# Nanobody design against a Calidithermus DUF4388 domain-containing protein

Target sequence: MVISGNLKESPFQTLIGHFQDRTGVLELWNMPGLKDCKLWVKRGHLRCIEIGKEYIADPLKARDILLGIIAAREGAFELTYKEFKTPCDPALHWPLERVVTSLSLIEEDITLRTIEMPPPNVTYLISGDEGLLDLNNSFFWKRARPMLQHGATAEQIAKALGISLKLSCYYLARLEWLGAVKPAADVIEIEF

Starting nanobody (both chains numbered sequentially, with no antibody scheme): QVQLVESGGGLVQAGGSLRLSCAASGIIFSENTMAWYRQDPGKQRALVARIFSDDDIDYDDSVKGRFTISRDNAKNTVHLQMNSLKPEDTAVYYCNAITEPSFEEYWGQGTQVTVSS

Modelled complex:
Amino acid sequence: MVISGNLKESPFQTLIGHFQDRTGVLELWNMPGLKDCKLWVKRGHLRCIEIGKEYIADPLKARDILLGIIAAREGAFELTYKEFKTPCDPALHWPLERVVTSLSLIEEDITLRTIEMPPPNVTYLISGDEGLLDLNNSFFWKRARPMLQHGATAEQIAKALGISLKLSCYYLARLEWLGAVKPAADVIEIEF
Amino acid sequence: QVQLVESGGGLVQAGGSLRLSCAASGIIFSENTMAWYRQDPGKQRALVARIFSDDDIDYDDSVKGRFTISRDNAKNTVHLQMNSLKPEDTAVYYCNAITEPSFEEYWGQGTQVTVSS
Repeated sequence: MVISGNLKESPFQTLIGHFQDRTGVLELWNMPGLKDCKLWVKRGHLRCIEIGKEYIADPLKARDILLGIIAAREGAFELTYKEFKTPCDPALHWPLERVVTSLSLIEEDITLRTIEMPPPNVTYLISGDEGLLDLNNSFFWKRARPMLQHGATAEQIAKALGISLKLSCYYLARLEWLGAVKPAADVIEIEF
Repeated sequence: QVQLVESGGGLVQAGGSLRLSCAASGIIFSENTMAWYRQDPGKQRALVARIFSDDDIDYDDSVKGRFTISRDNAKNTVHLQMNSLKPEDTAVYYCNAITEPSFEEYWGQGTQVTVSS
């Protein structure tokens, strides 16, 4: 079975509700500022994101791609219900509806400005407050921490990790709120 | 703190069988994807079989019908039953786990499988 349409009339969040625990491929194209992609979904779980002939295995890049699609207001889609052998290695196994719901809340936070976004060009450093949080499960923290040890801006982190500036700024803002990082001007280094 | 320990490798004649086992410890209340990879000398590790948390299974085409992956979630173990072994199956076999949804990857130390002709 094939379902075709437009994101303007059927937003992505509504569209993914058709998967529930079904299996198929969602193709998306003509989204302004976004690359065409395929989402490979098995029993409601995202297995692969395909852009061109490449698969996105990095979970942070995968979240960034989904966030972009959630924010899209234009684009065409085609949903095909079919069985498939998972074509990517490694593969994701994300409950798609739950992940998209979580990312939609991030998009709302950004749109409604309920979190104060850092300037993209301000340098941040690790604040040295290691006891406050369990950061071991944060994809962003794990990847950005080596840069933040020496000082990094949201723009530099976005470029290095291959993610949008919007997502980089959002996660940096969260790290600041949690006390893990501060602007470099607010941190005193010990000099020898 | 996560450890994956393989066992069951060894020397076997062509046409024989082996059962590889992988015991996991240090994983607390996580659903995960478990897999077996092989590594030939001088080559990168290649997927042999994987089983997702919903029991969906992928096999490499070269082992389909001969190998069977299975999992016991209560014991935190995964197995690879290897039947109709060929000399080409000679490799180091690694247990792999990827946690869901955190996508943390863990590897065992490997177990040698040698199939003599």

All structures and effects on binding below were computed, and none was tested experimentally.

## 1. F52N+S53N+D58S

In the binder's CDR2, F52 lay against target R47, A91 and H93, S53 hydrogen-bonded to H93, and D58 grazed K85 and T86. Model output for the mutant: greatly impaired binding. It could not be placed reliably on the target. Losing the ring or the negative charge may have mattered, but the mutations could not be separated.

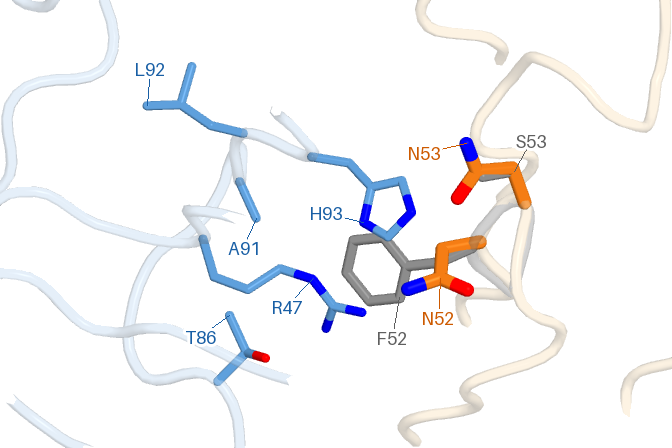
F52N+S53N laid onto the baseline pose near target R47, A91 and H93, with old side chains gray, new ones orange and target residues blue. Only one of the repeated predictions is pictured each time, with dashes for its possible hydrogen bonds; the text goes by what most predictions agree on, which may be fewer bonds.

## 2. S53H

The small hydroxyl side chain of binder S53 hydrogen-bonded to target H93. With S53H introduced, predicted affinity fell sharply. No dependable pose emerged. A rigid imidazole may have fitted poorly beside the target's own histidine.

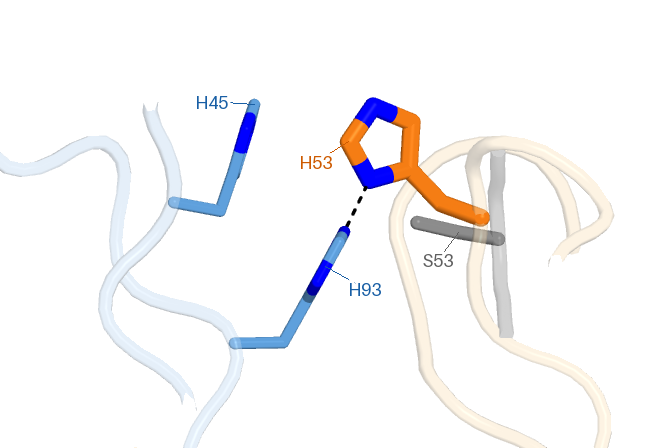
S53H with target H45 and H93.

## 3. F52L

The ring of binder F52 rested on target R47, A91 and H93. The modeled interface after F52L was plausibly far less stable, and the pose became uncertain. Leucine is hydrophobic but lacks a flat face to stack against arginine or histidine, so this site probably needed an aromatic ring.

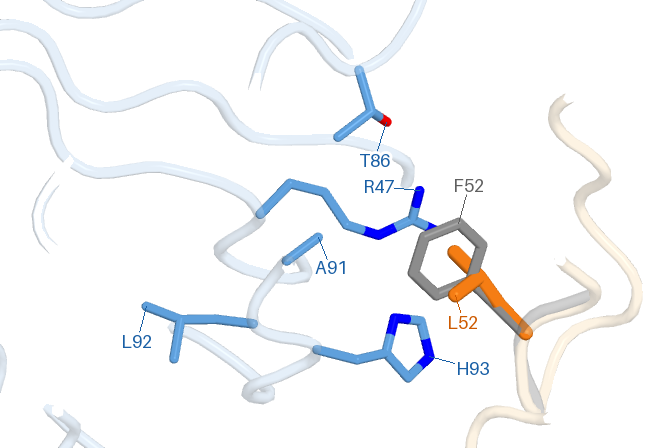
F52L overlaid on the baseline pose beside target R47, A91 and H93.

## 4. D56W+D58S+E100Q

Binder D56 formed salt bridges with target K42, R43 and R47, D58 skimmed K85 and T86, and E100 in CDR3 leaned on H93. This mutant was predicted to bind much more loosely than the baseline. Its position on the target was unresolved. Every mutation removed a negative charge, and the loss at D56, facing a basic cluster, was a likely contributor.

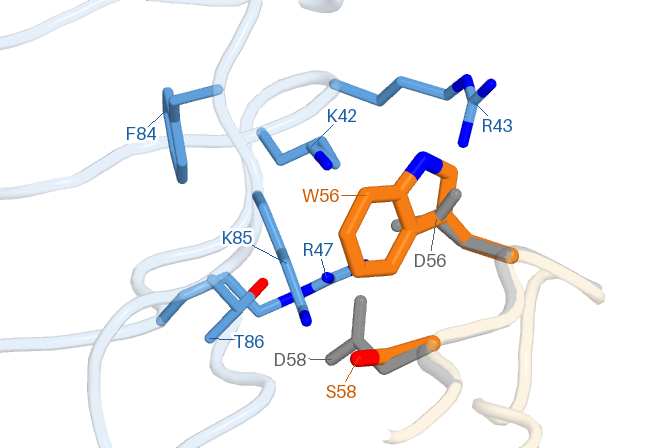
D56W+D58S superposed on the baseline pose near target K42, R43, R47 and K85.

## 5. F103Q

Binder F103, in CDR3, sat against target P59, P90, A91 and L92. According to the prediction, F103Q made the binder better at holding the target, and it became the baseline.

Q103 kept contact with P59 and L92 and added a hydrogen bond to the A91 backbone, while binder S102 settled against target F139. The binder gave up the S53 hydrogen bond to H93, the D54 salt bridge to R47 and the Y59 backbone bond to K85. Glutamine probably suited this mostly nonpolar patch because its stem could pack while its amide reached a backbone polar group.

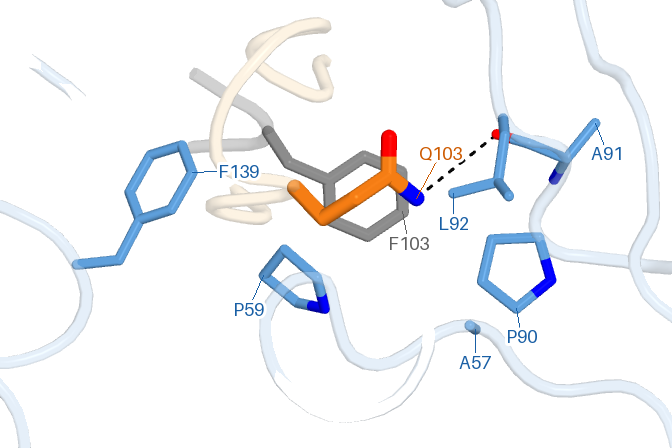
F103Q among target P59, P90, A91 and L92.

## 6. D58N

In the new baseline, binder D58 hydrogen-bonded to target T86. The D58N mutant engaged the target far less strongly in the model and had no trustworthy pose. Asparagine has nearly the same shape and can still hydrogen-bond, which suggested that the negative charge mattered, with target K42 and R47 nearby.

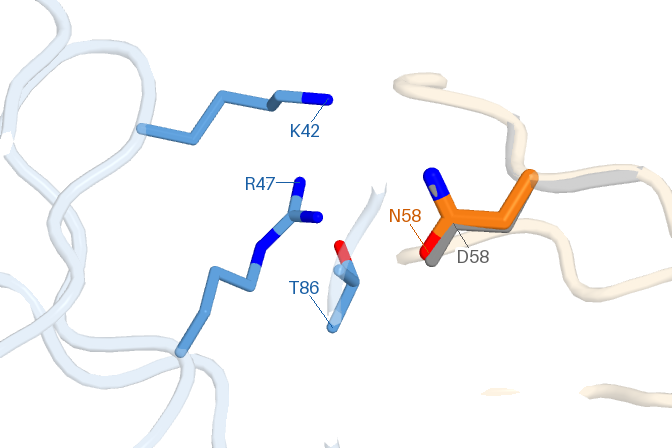
D58N laid onto the baseline pose with target K42, R47 and T86.

## 7. D58W+P101F+Q103V

Binder D58 bonded to target T86, the P101 backbone to R63, and Q103 to the A91 backbone. Model output for this combination: severely impaired binding. No credible complex was obtained. Losing the charge at 58 may have been enough, and valine also lacked the amide of Q103.

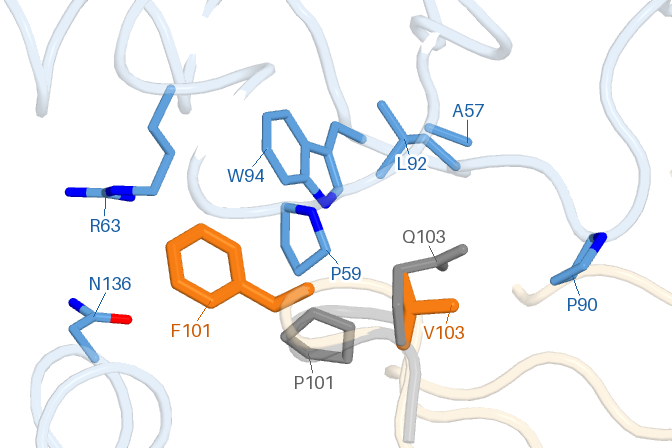
Q103V+P101F near target P59, R63, P90 and L92.

## 8. D56E+D58Y+Q103L

Binder D56 touched target R43 and paired with R47, D58 bonded to T86, and Q103 contacted P59, A91 and L92. With these mutations introduced, computed affinity dropped steeply.

The binder adopted a different pose. E56 still paired with R47 and now met H93, while Y58 found no stable partner. L103 lay against P59, L60, R63 and F139, with a backbone-to-backbone hydrogen bond to F139. These contacts apparently did not replace the original arrangement.

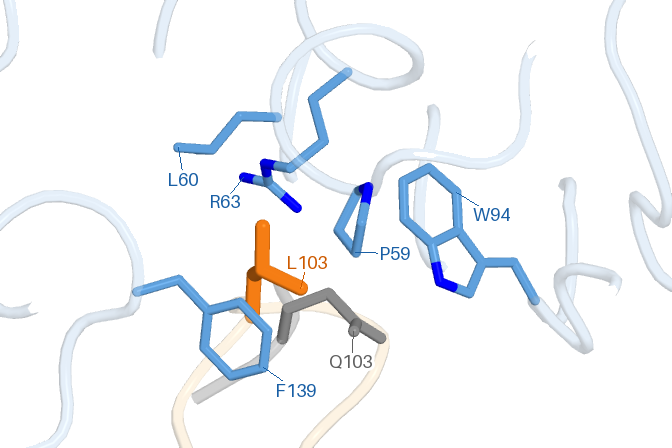
Q103L near target P59, L60, R63 and F139, with the old binder laid onto the new pose.

## 9. R50I+S102G+E104Q

Binder R50, in CDR2, formed a salt bridge with target D89 and a hydrogen bond to the C88 backbone. S102 touched F139, and E104 paired with K142. The predicted interface after these mutations was much less stable.

The binder docked differently, with I50 against H93 and only glancing contacts from G102 and Q104. Removing charge pairs on both CDR2 and CDR3 probably left too little to fix its orientation.

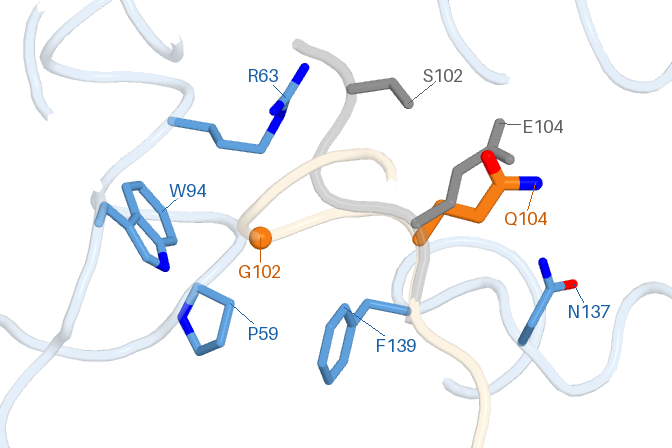
S102G+E104Q near target P59, N137 and F139, with the old binder superposed on the new pose.

## 10. R50T+D58T+P101W

Binder R50 held target C88 and D89, D58 bonded to T86, and the P101 backbone bonded to R63. This mutant was expected to bind far more loosely, and its placement was unreliable. The short, neutral threonines could replace neither charge, which could explain the result without implicating W101.

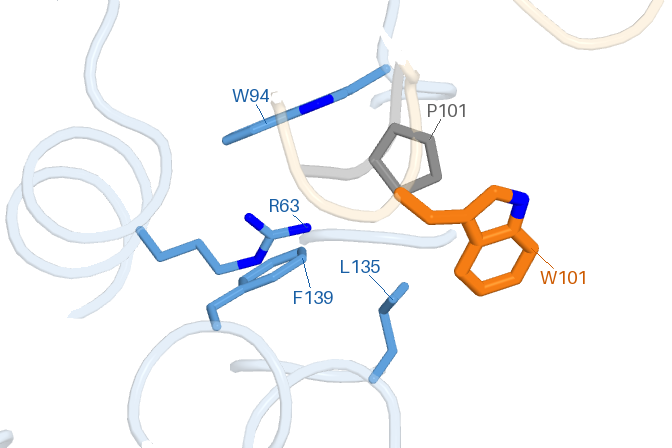
P101W overlaid on the baseline pose near target R63, W94 and F139.

## 11. D54L

Binder D54, in CDR2, made a salt bridge with target R43 and a hydrogen bond to H93. According to the prediction, D54L made the binder much worse at holding the target. No well-defined pose remained. Leucine's side chain could make neither interaction and presumably sat badly among these polar residues.

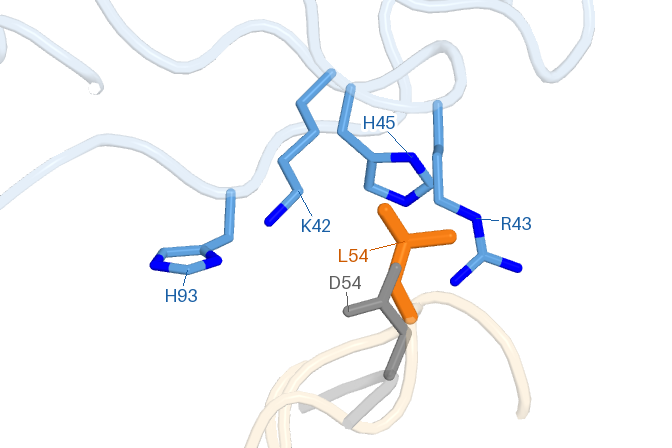
D54L with target K42, R43, H45 and H93.

## 12. S53R+D58E+S102H

Binder S53 only brushed target H93, D58 bonded to T86, and S102 rested on F139. The mutant engaged the target less strongly than the baseline in the model.

R53 and H102 kept much the same contacts as their predecessors. E58 retained the T86 bond, added another to its backbone and formed salt bridges with K42 and R47. Binder R50, D54 and Y59 also gained bonds, while E100 lost its backbone bond to target W94. The richer contacts did not explain the decline, though R53 may have been unwelcome near the basic cluster.

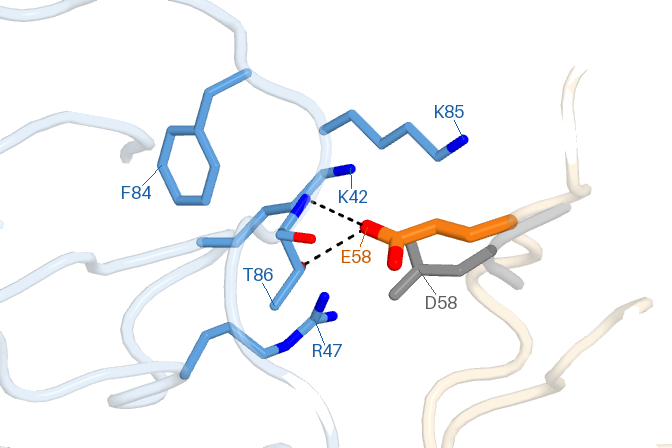
D58E with target K42, R47, K85 and T86.

## 13. R50K+D58Y+P101N

Binder R50 gripped target C88 and D89, D58 bonded to T86, and the P101 backbone to R63. Model output for this set: strongly impaired binding.

The pose shifted. K50 still paired with D89, but Y58 had no lasting contact and N101 only fleeting ones. Binder framework residue Y37 lost D89, and F52 left R47. New contacts from binder S53 to H93 and D54 to K42 apparently did not compensate.

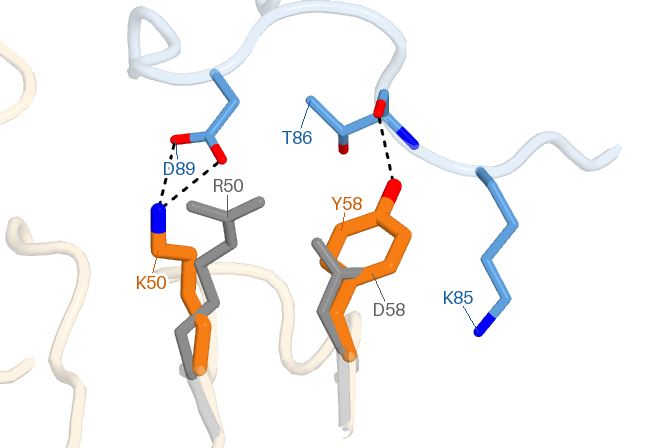
R50K+D58Y near target K85, T86 and D89, with the old binder laid onto the new pose.

## 14. T33Q+D56E+Q103L

Binder T33, in CDR1, grazed target H93. D56 contacted R43 and R47, and Q103 lay against P59 and L92 while bonding to the A91 backbone. With these mutations introduced, predicted affinity fell a long way.

Q33 now bonded to the A91 backbone, L103 made nonpolar contacts with A57, P59, A91 and L92, and E56 touched K42 and paired with R43 instead of R47. The binder lost the links from R50 to C88, D54 to R43 and E100 to W94. The longer E56 may have displaced D54, though no mutation was isolated.

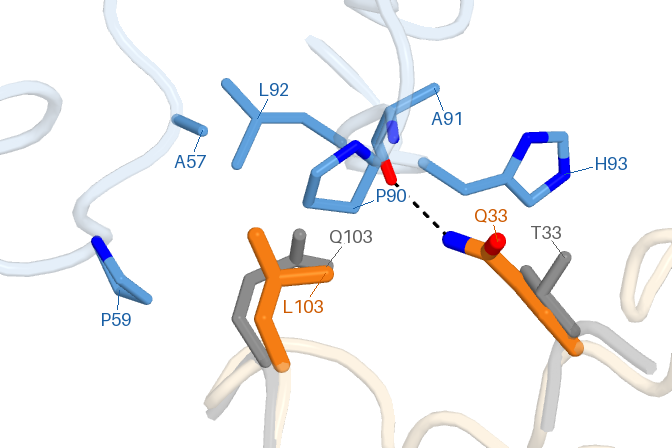
Q103L+T33Q near target P59, A91, L92 and H93.

## 15. F52Y+T99I+P101W

Binder F52 lay against target R47, A91 and H93. In CDR3, T99 had no persistent contact, and the P101 backbone bonded to R63. The modeled interface after these mutations was plausibly more stable, and the mutant became the baseline.

Y52 preserved the ring's contacts, and I99 still had no steady partner. W101 kept the R63 bond and added packing against target V99. Binder D54 gained a backbone hydrogen bond to R43, while R50 lost its bond to C88. Extra buried surface from tryptophan was a reasonable explanation, but the credit could not be assigned to one mutation.

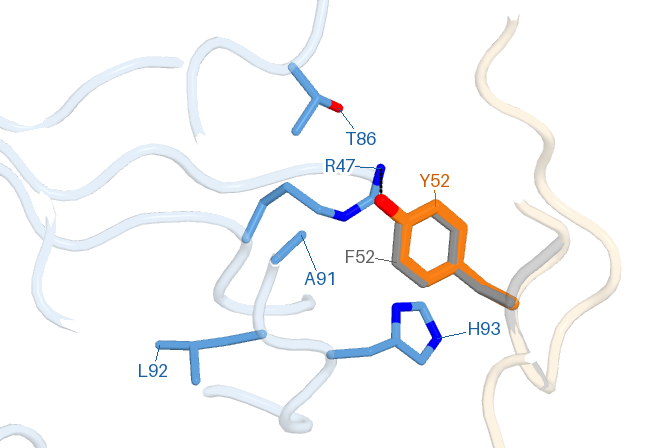
F52Y beside target R47, A91 and H93.

## 16. N32S+S102T+E105N

Binder N32 in CDR1 and E105 in CDR3 had no stable target contacts, while S102 touched target F139. This mutant was predicted to bind about as tightly as the baseline, which was retained.

S32 and N105 remained unengaged, and T102 only skimmed P59, L135 and F139. The binder's D54 backbone bond to R43 and D58 salt bridge to R47 dropped out without evident cost. The mutated positions were probably peripheral enough to tolerate these changes.

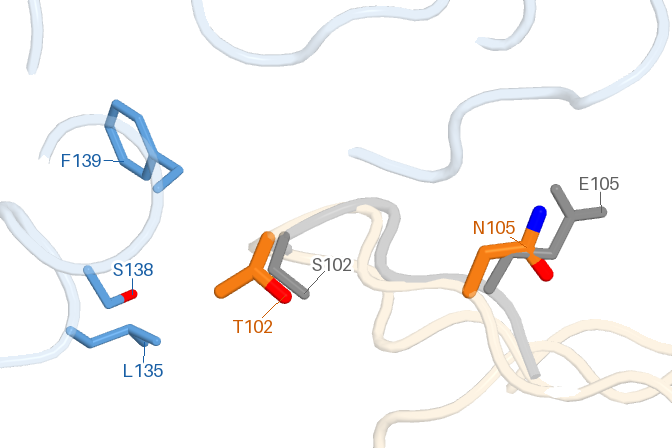
S102T+E105N near target L135, S138 and F139.

## 17. R50L+I98W+S102V

Binder R50 paired with target D89, I98 in CDR3 brushed P90, and S102 rested on F139. According to the prediction, this combination left the binder far worse at holding the target.

In the altered pose, W98 lay against F139, while L50 and V102 had no steady partners. Loss of the D89 salt bridge was a likely cause, though the bulky W98 may have contributed.

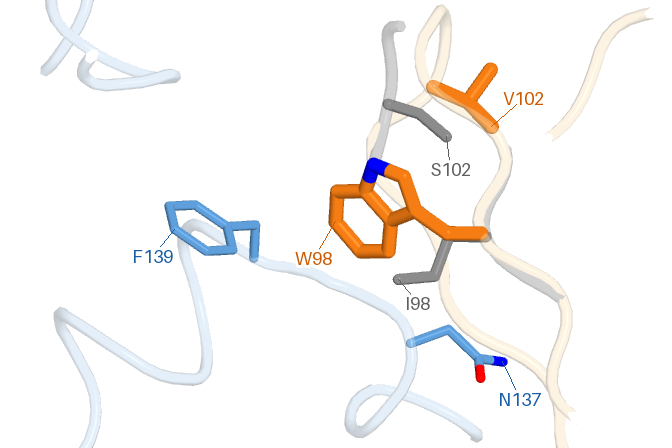
S102V+I98W near target N137 and F139, with the old binder overlaid on the new pose.

## 18. R50K

Binder R50 formed a salt bridge with target D89. The R50K mutant engaged the target much less strongly in the model.

The pose slid, K50 had no stable contact, and binder Y37 and Y52 lost D89 and R47, respectively. Instead, binder E31 paired with target R98, and S53 bonded to H45 and the H93 backbone. Lysine had reached D89 in mutant 13, yet the pose moved there too. Arginine's reach and broad guanidinium group therefore seemed to matter beyond its charge.

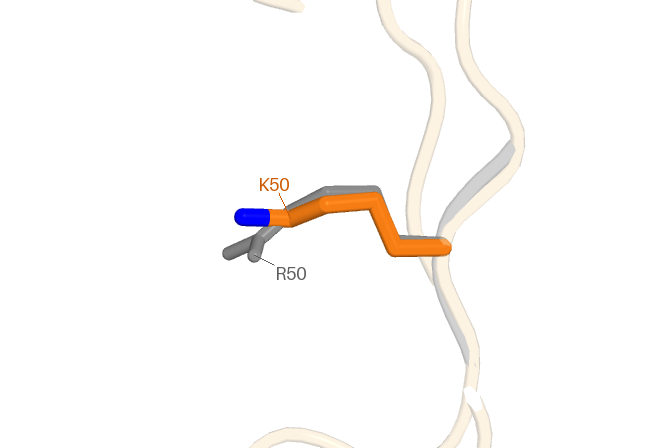
R50K with the old binder laid onto the new pose, where no target residue is close enough to be drawn.

## Final design and target preferences

The best design was mutant 15, carrying F52Y+T99I+P101W+F103Q. It was predicted to bind far better than the starting nanobody, with a confidently modeled interface.

Final sequence: QVQLVESGGGLVQAGGSLRLSCAASGIIFSENTMAWYRQDPGKQRALVARIYSDDDIDYDDSVKGRFTISRDNAKNTVHLQMNSLKPEDTAVYYCNAIIEWSQEEYWGQGTQVTVSS

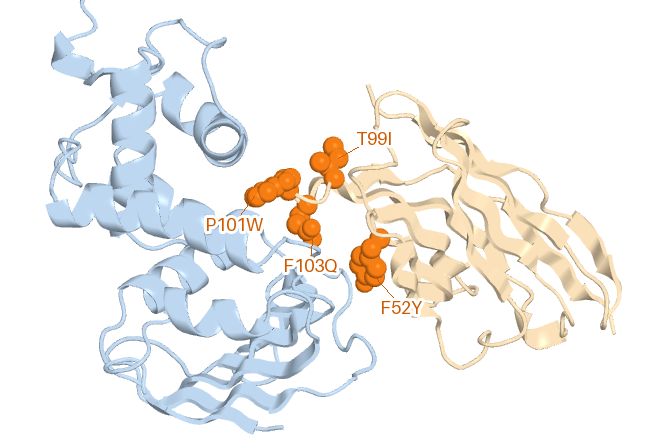
The final complex, with the target pale blue, the binder pale orange and side chains that differ from the start as orange spheres.

The predictions favored an acidic CDR2, with binder D54, D56 and D58 facing target R43, R47, T86 and H93, and framework D61 pairing with K85. They also favored arginine at binder 50, holding target D89 alongside Y37, and an aromatic ring at 52 against R47, A91 and H93.

In CDR3, glutamine was preferred to phenylalanine at 103, where it lay against target P59 and L92 and bonded to the A91 backbone. Binder E100 contacted H93 and W94, W101 contacted R63 and V99, and E104 paired with K142. Positions 32, 102 and 105 tolerated modest polar changes.

The predictions argued against neutralizing D54 or D58, removing the ring at 52, placing histidine at 53, or replacing R50, even with lysine. Changes to D56, and leucine or valine at 103, also fared badly, but were seen only in combinations.